Substitutions in a minibinder against a Fur family zinc uptake regulator

The target, a Fur family zinc uptake transcriptional regulator from Pseudoteredinibacter, or possibly one domain of it: MLSKMDAPAAHPDHDHQACIDAALNTARELCREKQQKLTKTREKVLRLIWDSHRPVGAYTIMDSLAEGEQKRIAPPTVYRALDFLLELGLIHRINSLNAYIGCQDPSHEHHCYFLICTSCNLAIEVDPGGFQGAVGKLQKNSGFDIRQQNMELSGMCQHCLETAGD

The starting binder, 68 residues long: GIYELSIYIHASGRVSVEVALALAEAVGDLIADNAGLSQRELQRLVDRLVRERGLADDVTVDIYIRRN

Modelled complex:
Amino acid sequence: MLSKMDAPAAHPDHDHQACIDAALNTARELCREKQQKLTKTREKVLRLIWDSHRPVGAYTIMDSLAEGEQKRIAPPTVYRALDFLLELGLIHRINSLNAYIGCQDPSHEHHCYFLICTSCNLAIEVDPGGFQGAVGKLQKNSGFDIRQQNMELSGMCQHCLETAGD
Amino acid sequence: GIYELSIYIHASGRVSVEVALALAEAVGDLIADNAGLSQRELQRLVDRLVRERGLADDVTVDIYIRRN
Repeated sequence: MLSKMDAPAAHPDHDHQACIDAALNTARELCREKQQKLTKTREKVLRLIWDSHRPVGAYTIMDSLAEGEQKRIAPPTVYRALDFLLELGLIHRINSLNAYIGCQDPSHEHHCYFLICTSCNLAIEVDPGGFQGAVGKLQKNSGFDIRQQNMELSGMCQHCLETAGD
Repeated sequence: GIYELSIYIHASGRVSVEVALALAEAVGDLIADNAGLSQRELQRLVDRLVRERGLADDVTVDIYIRRN
């Protein structure tokens, strides 16, 4: 049972618009600090990713942009926006779902540790606990510089368990 | 070059987050203690660890280690 999936940002009754607004403000500040441009397209992609706190794939983003713009957005433009947001740490990619989620704390290290509900795709970023120590030990023992690490834990969230099991 | 480590833990609904995170740490330590082994050899050790902890019916763990 993945009980930690009840984190406040994942709850249906949190102030979702406030989370979106905070994420956009953080993006504007980070772009200003790094002398990067948060174009209209980049901002729209970020907003779409934050809309539900569930991971969203590139095709869903493309469809949503087309619906709102009365014109088709070229796939390379969307992927360039995703790459920009990934590079700045404003979003994360969830490898097992081939989808994207907003980063709760872009000012800190880019952690790729997630709890994922296999039924509803709710995804929650988690602290690694002692796993960071294991990575440090691996670098020492192997002599390699570990530059990217990923941990994804999948199961069923409490809500889906209650709905399925009665 | 760049070196990547990914751990995927797939758990049934009976496995708590605390158990899954502790397992992730133990898997990381196992890999670190056996860094000279191939990914296939490490996967076999991970599978044994999962069985020794009584989790084989509830958990599968896939590891991926990649270099550029």

The binder's first strand pairs with the target strand running from Gln148 to Ser154. Its first helix lies across target Leu115, Met151 and Leu153 and along the target helix bearing Lys137, Leu138 and Asn141. All structures and effects described here come from computer prediction, and none from experiment.

Q: Round 1 changes Val15 to Ser, in the binder loop after the first strand. How does it fare?

A: It ranks worse and is dropped. Val15 makes a backbone hydrogen bond to target Met1, whereas serine only grazes target Met156, and binder Val17 loses touch with target Leu2. A small polar residue may hold this loop less well against the target's N-terminus.

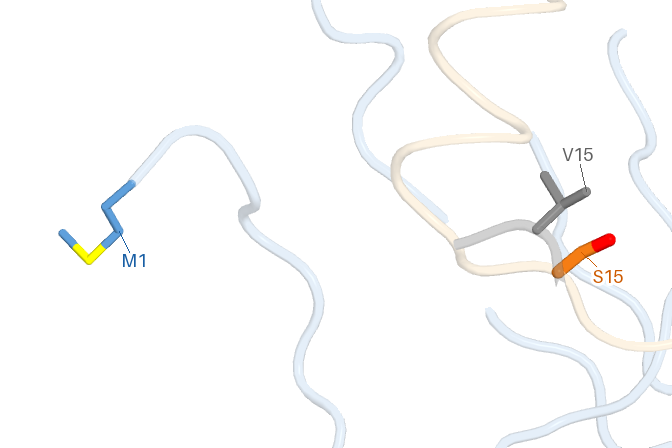
Val15 to Ser near target Met1, with the old side chain gray, the new one orange and target residues blue. Each close-up shows one of several predicted models, with close polar atoms joined by dashes; only those that persist from model to model count as bonds in the text.

Q: What comes of round 2, His10 to Arg in the strand with Ile31 to Leu in the helix?

A: The pair ranks better and becomes the working design. The contacts hardly explain why: Arg10 lacks the histidine's hydrogen bond to target Ser154, and Leu31 touches target Leu138 more lightly than isoleucine does. Elsewhere, binder Tyr3 gains a backbone bond to target Asp145, and binder Asp29 takes over from Asp33 in pairing with target Lys137. Neither substitution can be credited alone.

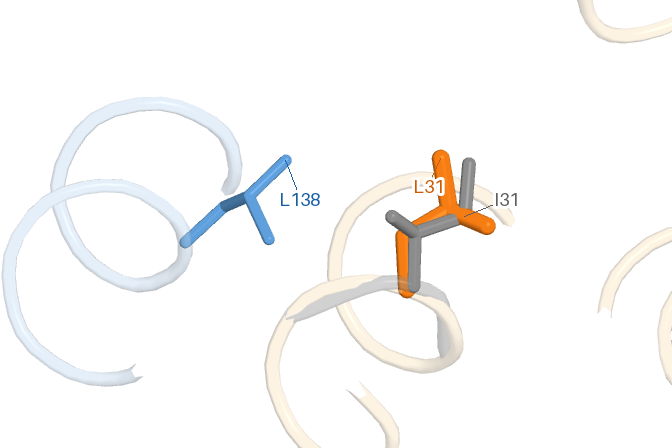
Ile31 to Leu beside target Leu138.

Q: Round 3 tries Tyr3 to Asn, early in the strand. What happens?

A: The rank is essentially unchanged, and tyrosine stays. Asparagine gives up the ring's contact with target Phe144, and the backbone bonds shift from target Asp145 and Arg147 to Arg147 and Gln148. Since the strands still pair, the ring appears dispensable.

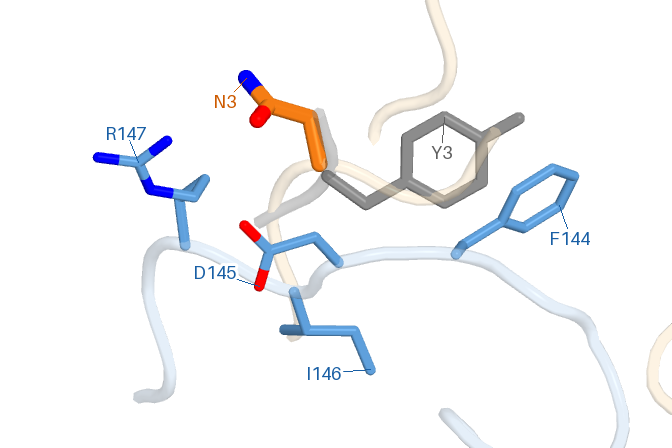
Tyr3 to Asn with target Phe144, Asp145, Ile146 and Arg147.

Q: Round 4 combines Glu25 to Asp and Leu31 to Gln, both in the helix. What is the effect?

A: It ranks far worse, with no reliable placement on the target, and is discarded. In the working design, Glu25 rests against target Gly130 and Leu31 brushes target Leu138. Aspartate is shorter and less suited to helices, while glutamine makes a hydrophobic position polar; either could be responsible.

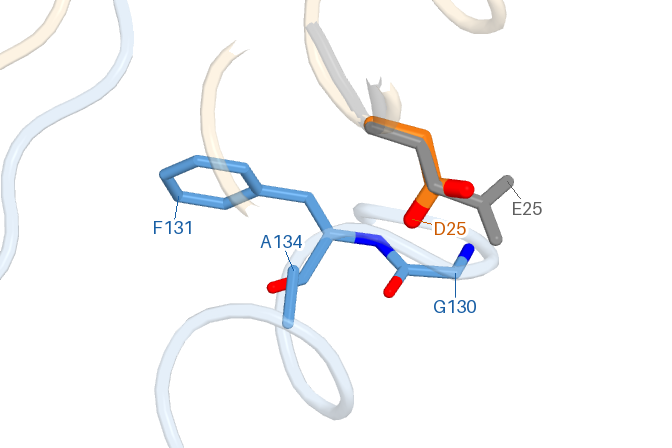
Glu25 to Asp, laid onto the earlier design's pose, with target Gly130, Phe131 and Ala134.

Q: How does Val17 to Thr, near the start of the helix, do in round 5?

A: It is predicted to impair binding, so valine remains. Valine reaches target Leu2, Lys4 and Leu115, but threonine keeps only Leu115. The two have similar shapes, which suggests that a hydroxyl in place of a methyl suits this largely nonpolar patch poorly.

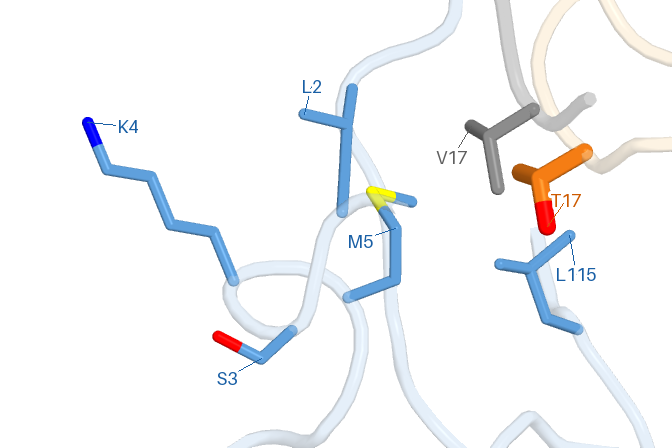
Val17 to Thr among target Leu2, Ser3, Lys4, Met5 and Leu115.

Q: Round 6 puts Glu18 to Pro and Leu31 to Phe into the helix. Where does it rank?

A: It ranks far worse, the docking becomes uncertain, and both are dropped. Glu18 has no consistent target partner to lose, but proline can distort a helix. Phenylalanine may also be too bulky where Leu31 meets target Leu138.

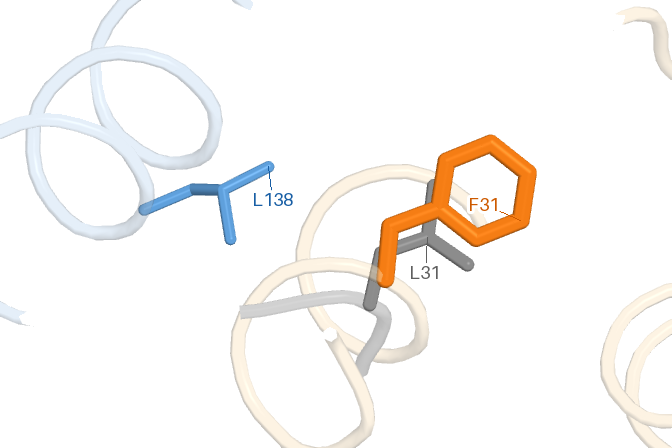
Leu31 to Phe next to target Leu138.

Q: What about round 7, with Ile7 to Phe and Tyr8 to Leu in mid-strand?

A: The pair is predicted to impair binding severely and is rejected; no dependable complex emerges. Ile7 sits against target Phe131 while its backbone bonds to target Asn150 and Glu152. Tyr8 contacts target Ser96 and Glu152 and hydrogen-bonds to Asn150. Crowding at position 7, loss of the tyrosine's hydroxyl, or both could unsettle the pairing.

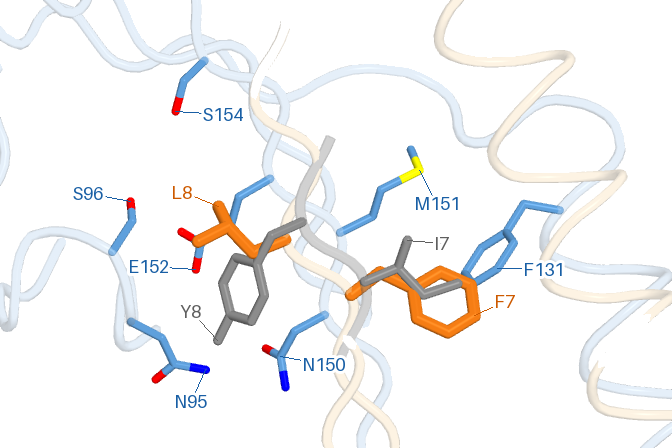
Ile7 to Phe and Tyr8 to Leu, with target residues including Asn95, Phe131, Asn150 and Glu152.

Q: Round 8 returns Arg10 to His and changes Val17 to Ala. What follows?

A: This ranks worse, leaving the working design as it is. His10 recovers its hydrogen bond to target Ser154, while Ala17 touches target Met1 and Leu2 but loses Lys4 and Leu115. A need for valine's bulk is plausible, though the histidine may share the blame.

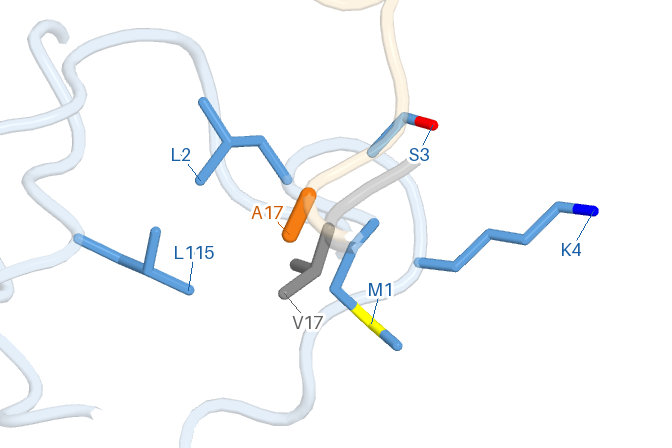
Val17 to Ala with target Met1, Leu2, Ser3, Lys4 and Leu115.

Q: In round 9, what does Ala35 to Val do in the loop after the helix?

A: It is predicted to improve binding and joins the working design. Alanine touches only target Ser142, while valine also reaches target Asn141, probably filling spare room at the end of that target helix. Binder Asp33 regains its salt bridge with target Lys137, although a few contacts along the strand are lost.

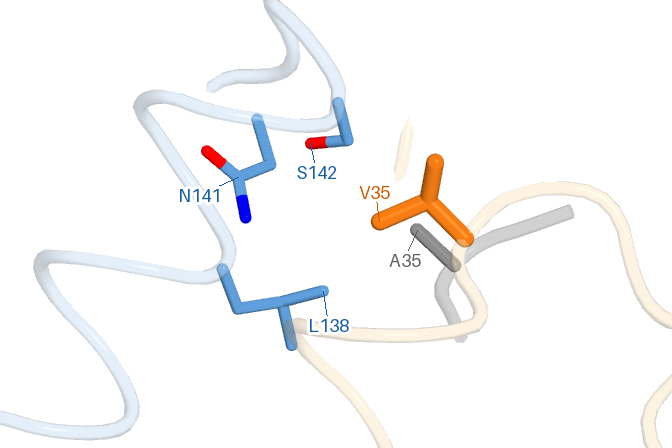
Ala35 to Val with target Leu138, Asn141 and Ser142.

Q: Round 10 reverses a charge on the helix, Asp29 to Arg. How does it compare?

A: It ranks about the same and is not adopted. Aspartate here only skims target Ala134 and Lys137, and arginine skims Ala134 alone. With such light contact, there seems little to lose.

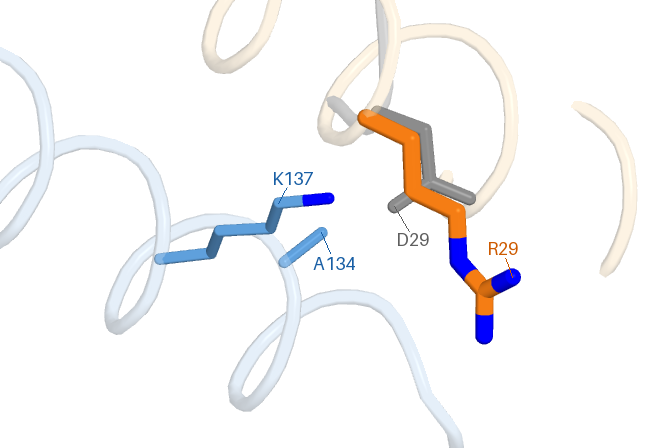
Asp29 to Arg near target Ala134 and Lys137.

Q: Round 11 makes Gly13 to Arg, in the loop after the strand. What results?

A: The variant ranks worse and is set aside. Glycine has no regular partner, whereas arginine gains a backbone bond to target Met1 and leans on target Leu161. However, binder Ala20 loses contact with target Leu153. The loop may need glycine's flexibility to seat the helix.

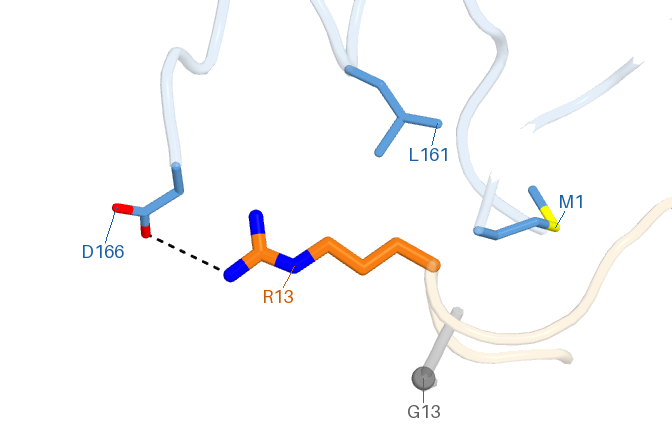
Gly13 to Arg, with the old binder laid onto the new pose, near target Met1, Leu161 and Asp166.

Q: How do Gly13 to Arg and Val17 to Thr behave together in round 12?

A: They rank worse, and neither is kept. Arg13 again reaches target Met1 and Leu161, and Thr17 retains valine's contact with target Leu115. The salt bridge to target Lys137 passes from binder Asp33 to Asp29. These contacts say little about the decline, but each substitution also ranks worse alone.

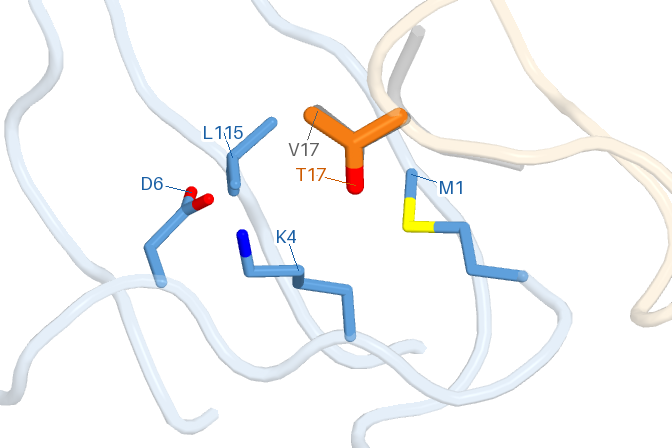
Val17 to Thr with target Met1, Lys4, Asp6 and Leu115.

Q: Round 13 tests Ala24 to Gln, midway along the helix. What is the outcome?

A: It ranks far worse and is abandoned, as the binder no longer finds a trustworthy position. Ala24 lies against target Phe131. A long polar side chain probably cannot fit where a methyl group meets this hydrophobic surface.

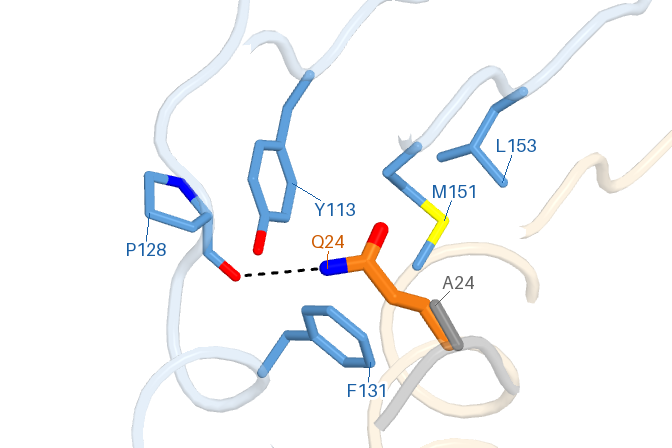
Ala24 to Gln among target Tyr113, Pro128, Phe131, Met151 and Leu153.

Q: What happens in round 14, with Gly1 to Glu and Tyr3 to Leu at the binder's N-terminus?

A: Together they are predicted to improve binding, and both enter the working design. Glycine only brushes target Phe144, but Glu1 forms a salt bridge with target Arg147. Leu3 lies against that arginine, giving up tyrosine's backbone bond to it while keeping the one to target Gln148. Binder Ile2 gains backbone bonds to target Asp145 and Arg147, and binder Leu5 meets target Ile146. The strand's tip seems better anchored, though the credit cannot be divided.

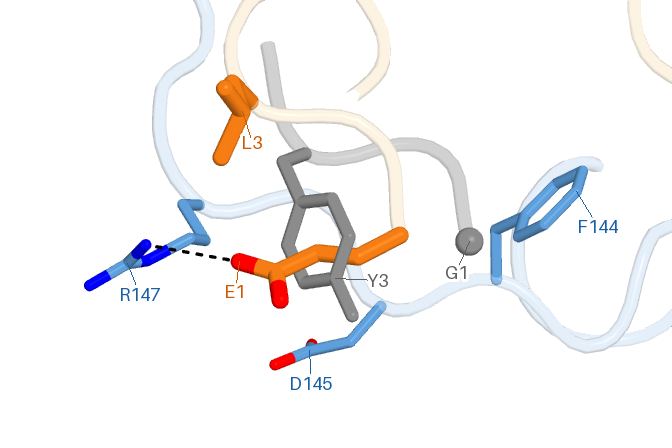
Tyr3 to Leu and Gly1 to Glu with target Phe144, Asp145 and Arg147.

Q: Round 15 pairs Val17 to Ile with Asp29 to Arg. How does it do?

A: It ranks worse and goes no further. Ile17 keeps target Leu115 but loses target Leu2, and Arg29 forfeits the salt bridge that Asp29 now makes with target Lys137. The reversal is neutral in round 10, when that bridge is absent, so either substitution could matter here.

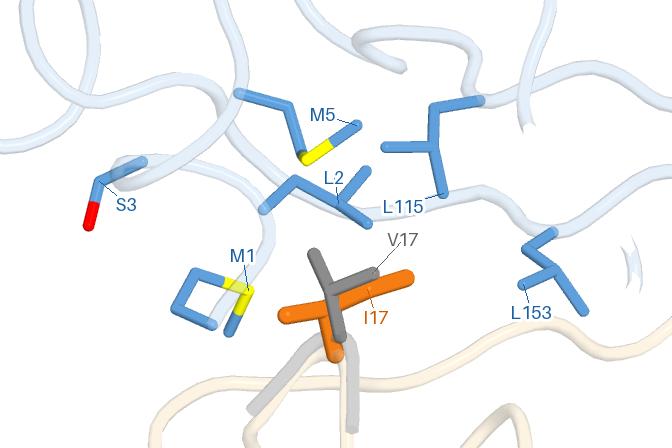
Val17 to Ile with target Met1, Leu2, Ser3, Met5, Leu115 and Leu153.

Q: What does Glu1 to Leu do in round 16?

A: It is predicted to impair binding, so glutamate stays. Leucine trades the salt bridge with target Arg147 for contact with target Phe144 and a backbone bond to target Asp145, while binder Ile2 loses its hold on target Phe144, Asp145 and Ile146. The charge pair appears to be worth more than the hydrophobic contact.

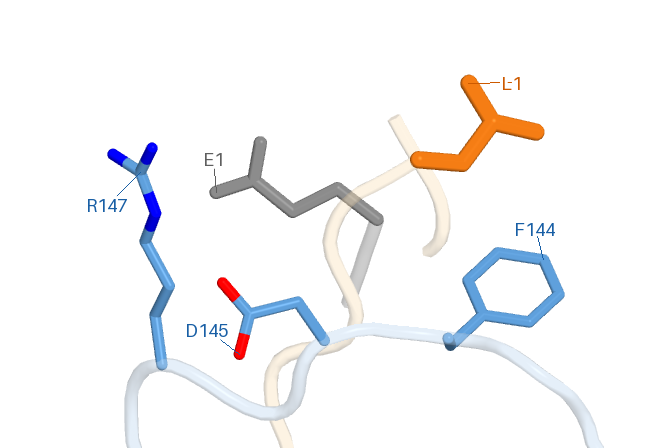
Glu1 to Leu beside target Phe144, Asp145 and Arg147.

Q: Round 17 changes Leu5 to Ala, in the strand. Where does that leave the design?

A: The variant ranks far worse, lacks a credible docked arrangement and is dropped. Leu5 nestles against target Ile146 and makes backbone bonds to target Gln148 and Asn150. Alanine could form the same bonds, so the missing hydrophobic bulk is the likely cause.

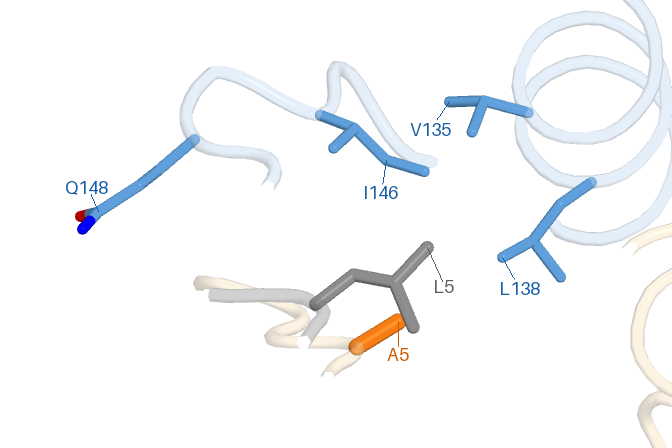
Leu5 to Ala with target Val135, Leu138, Ile146 and Gln148.

Q: And round 18, Leu5 to Phe with Val15 to Phe?

A: This ranks worse and is not retained. Phe5 keeps the backbone bonds but contacts target Phe131 and Val135 instead of Ile146. Phe15 exchanges the bond to target Met1 for contact with target Leu2, Leu115 and Leu153 through Gly155. Binder Ile2 loses its backbone bonds to target Asp145 and Arg147, hinting that one or both rings displace the strand's tip.

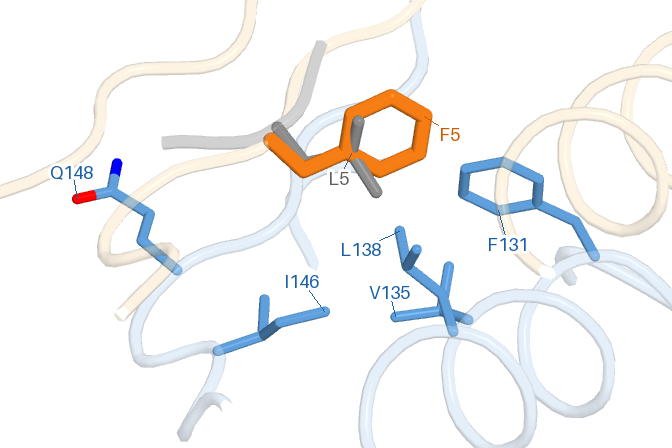
Leu5 to Phe among target Phe131, Val135, Leu138, Ile146 and Gln148.

Q: Round 19 tries Glu4 to Tyr, in the strand. What is the result?

A: It ranks worse, and glutamate is kept. Glu4 hydrogen-bonds to target Asn95, whereas tyrosine lies against target Arg147 and Gln148. Binder Ile2 again loses target Phe144, Asp145 and Ile146, so the ring may disturb its neighbors as well as costing a polar contact.

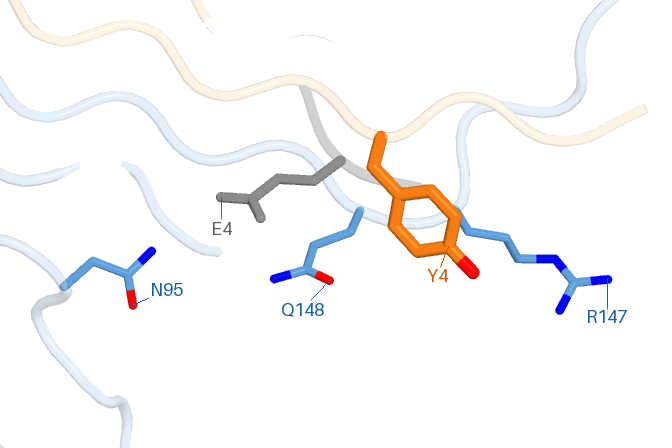
Glu4 to Tyr with target Asn95, Arg147 and Gln148.

The best design overall is the one from round 14, carrying Gly1 to Glu, Tyr3 to Leu, His10 to Arg, Ile31 to Leu and Ala35 to Val. It ranks far better than the start, and its interface is predicted with confidence.

Its sequence: EILELSIYIRASGRVSVEVALALAEAVGDLLADNVGLSQRELQRLVDRLVRERGLADDVTVDIYIRRN

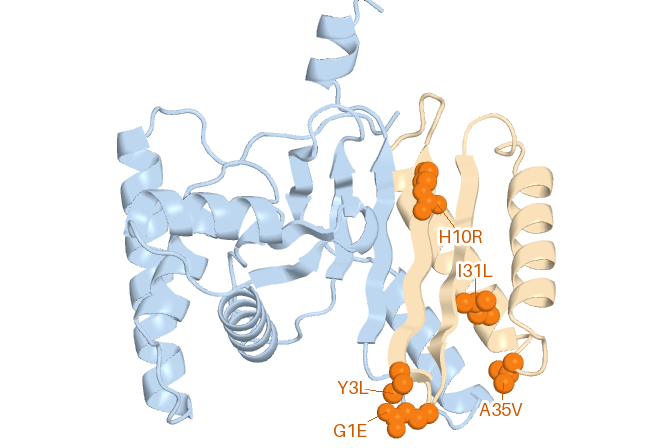
The whole final complex, with the target pale blue, the binder pale orange and side chains that differ from the start as orange spheres.

For this target, the predictions favor a binder strand, positions 2 to 11, whose backbone pairs with target Asp145 through Ser154. Aliphatic Leu5, Ile7 and Ile9 meet target Ile146, Phe131 and Leu153, while Glu4 and Tyr8 offer hydrogen bonds to target Asn95. An acidic residue at position 1 complements target Arg147.

Beyond the strand, they favor glycine at 13, valine at 15 and 17 by the target's N-terminus, small Ala24 against target Phe131 and Met151, and valine at 35 against target Asn141 and Ser142. Positions 3 and 29 appear more tolerant.

They argue against shrinking Leu5, enlarging Ala24, or making 15 or 17 polar. Proline in the helix and new aromatic rings at 5, 7, 15 or 31 are also suspect, though these appear only in paired substitutions. Extra contacts alone do not make a design rank better.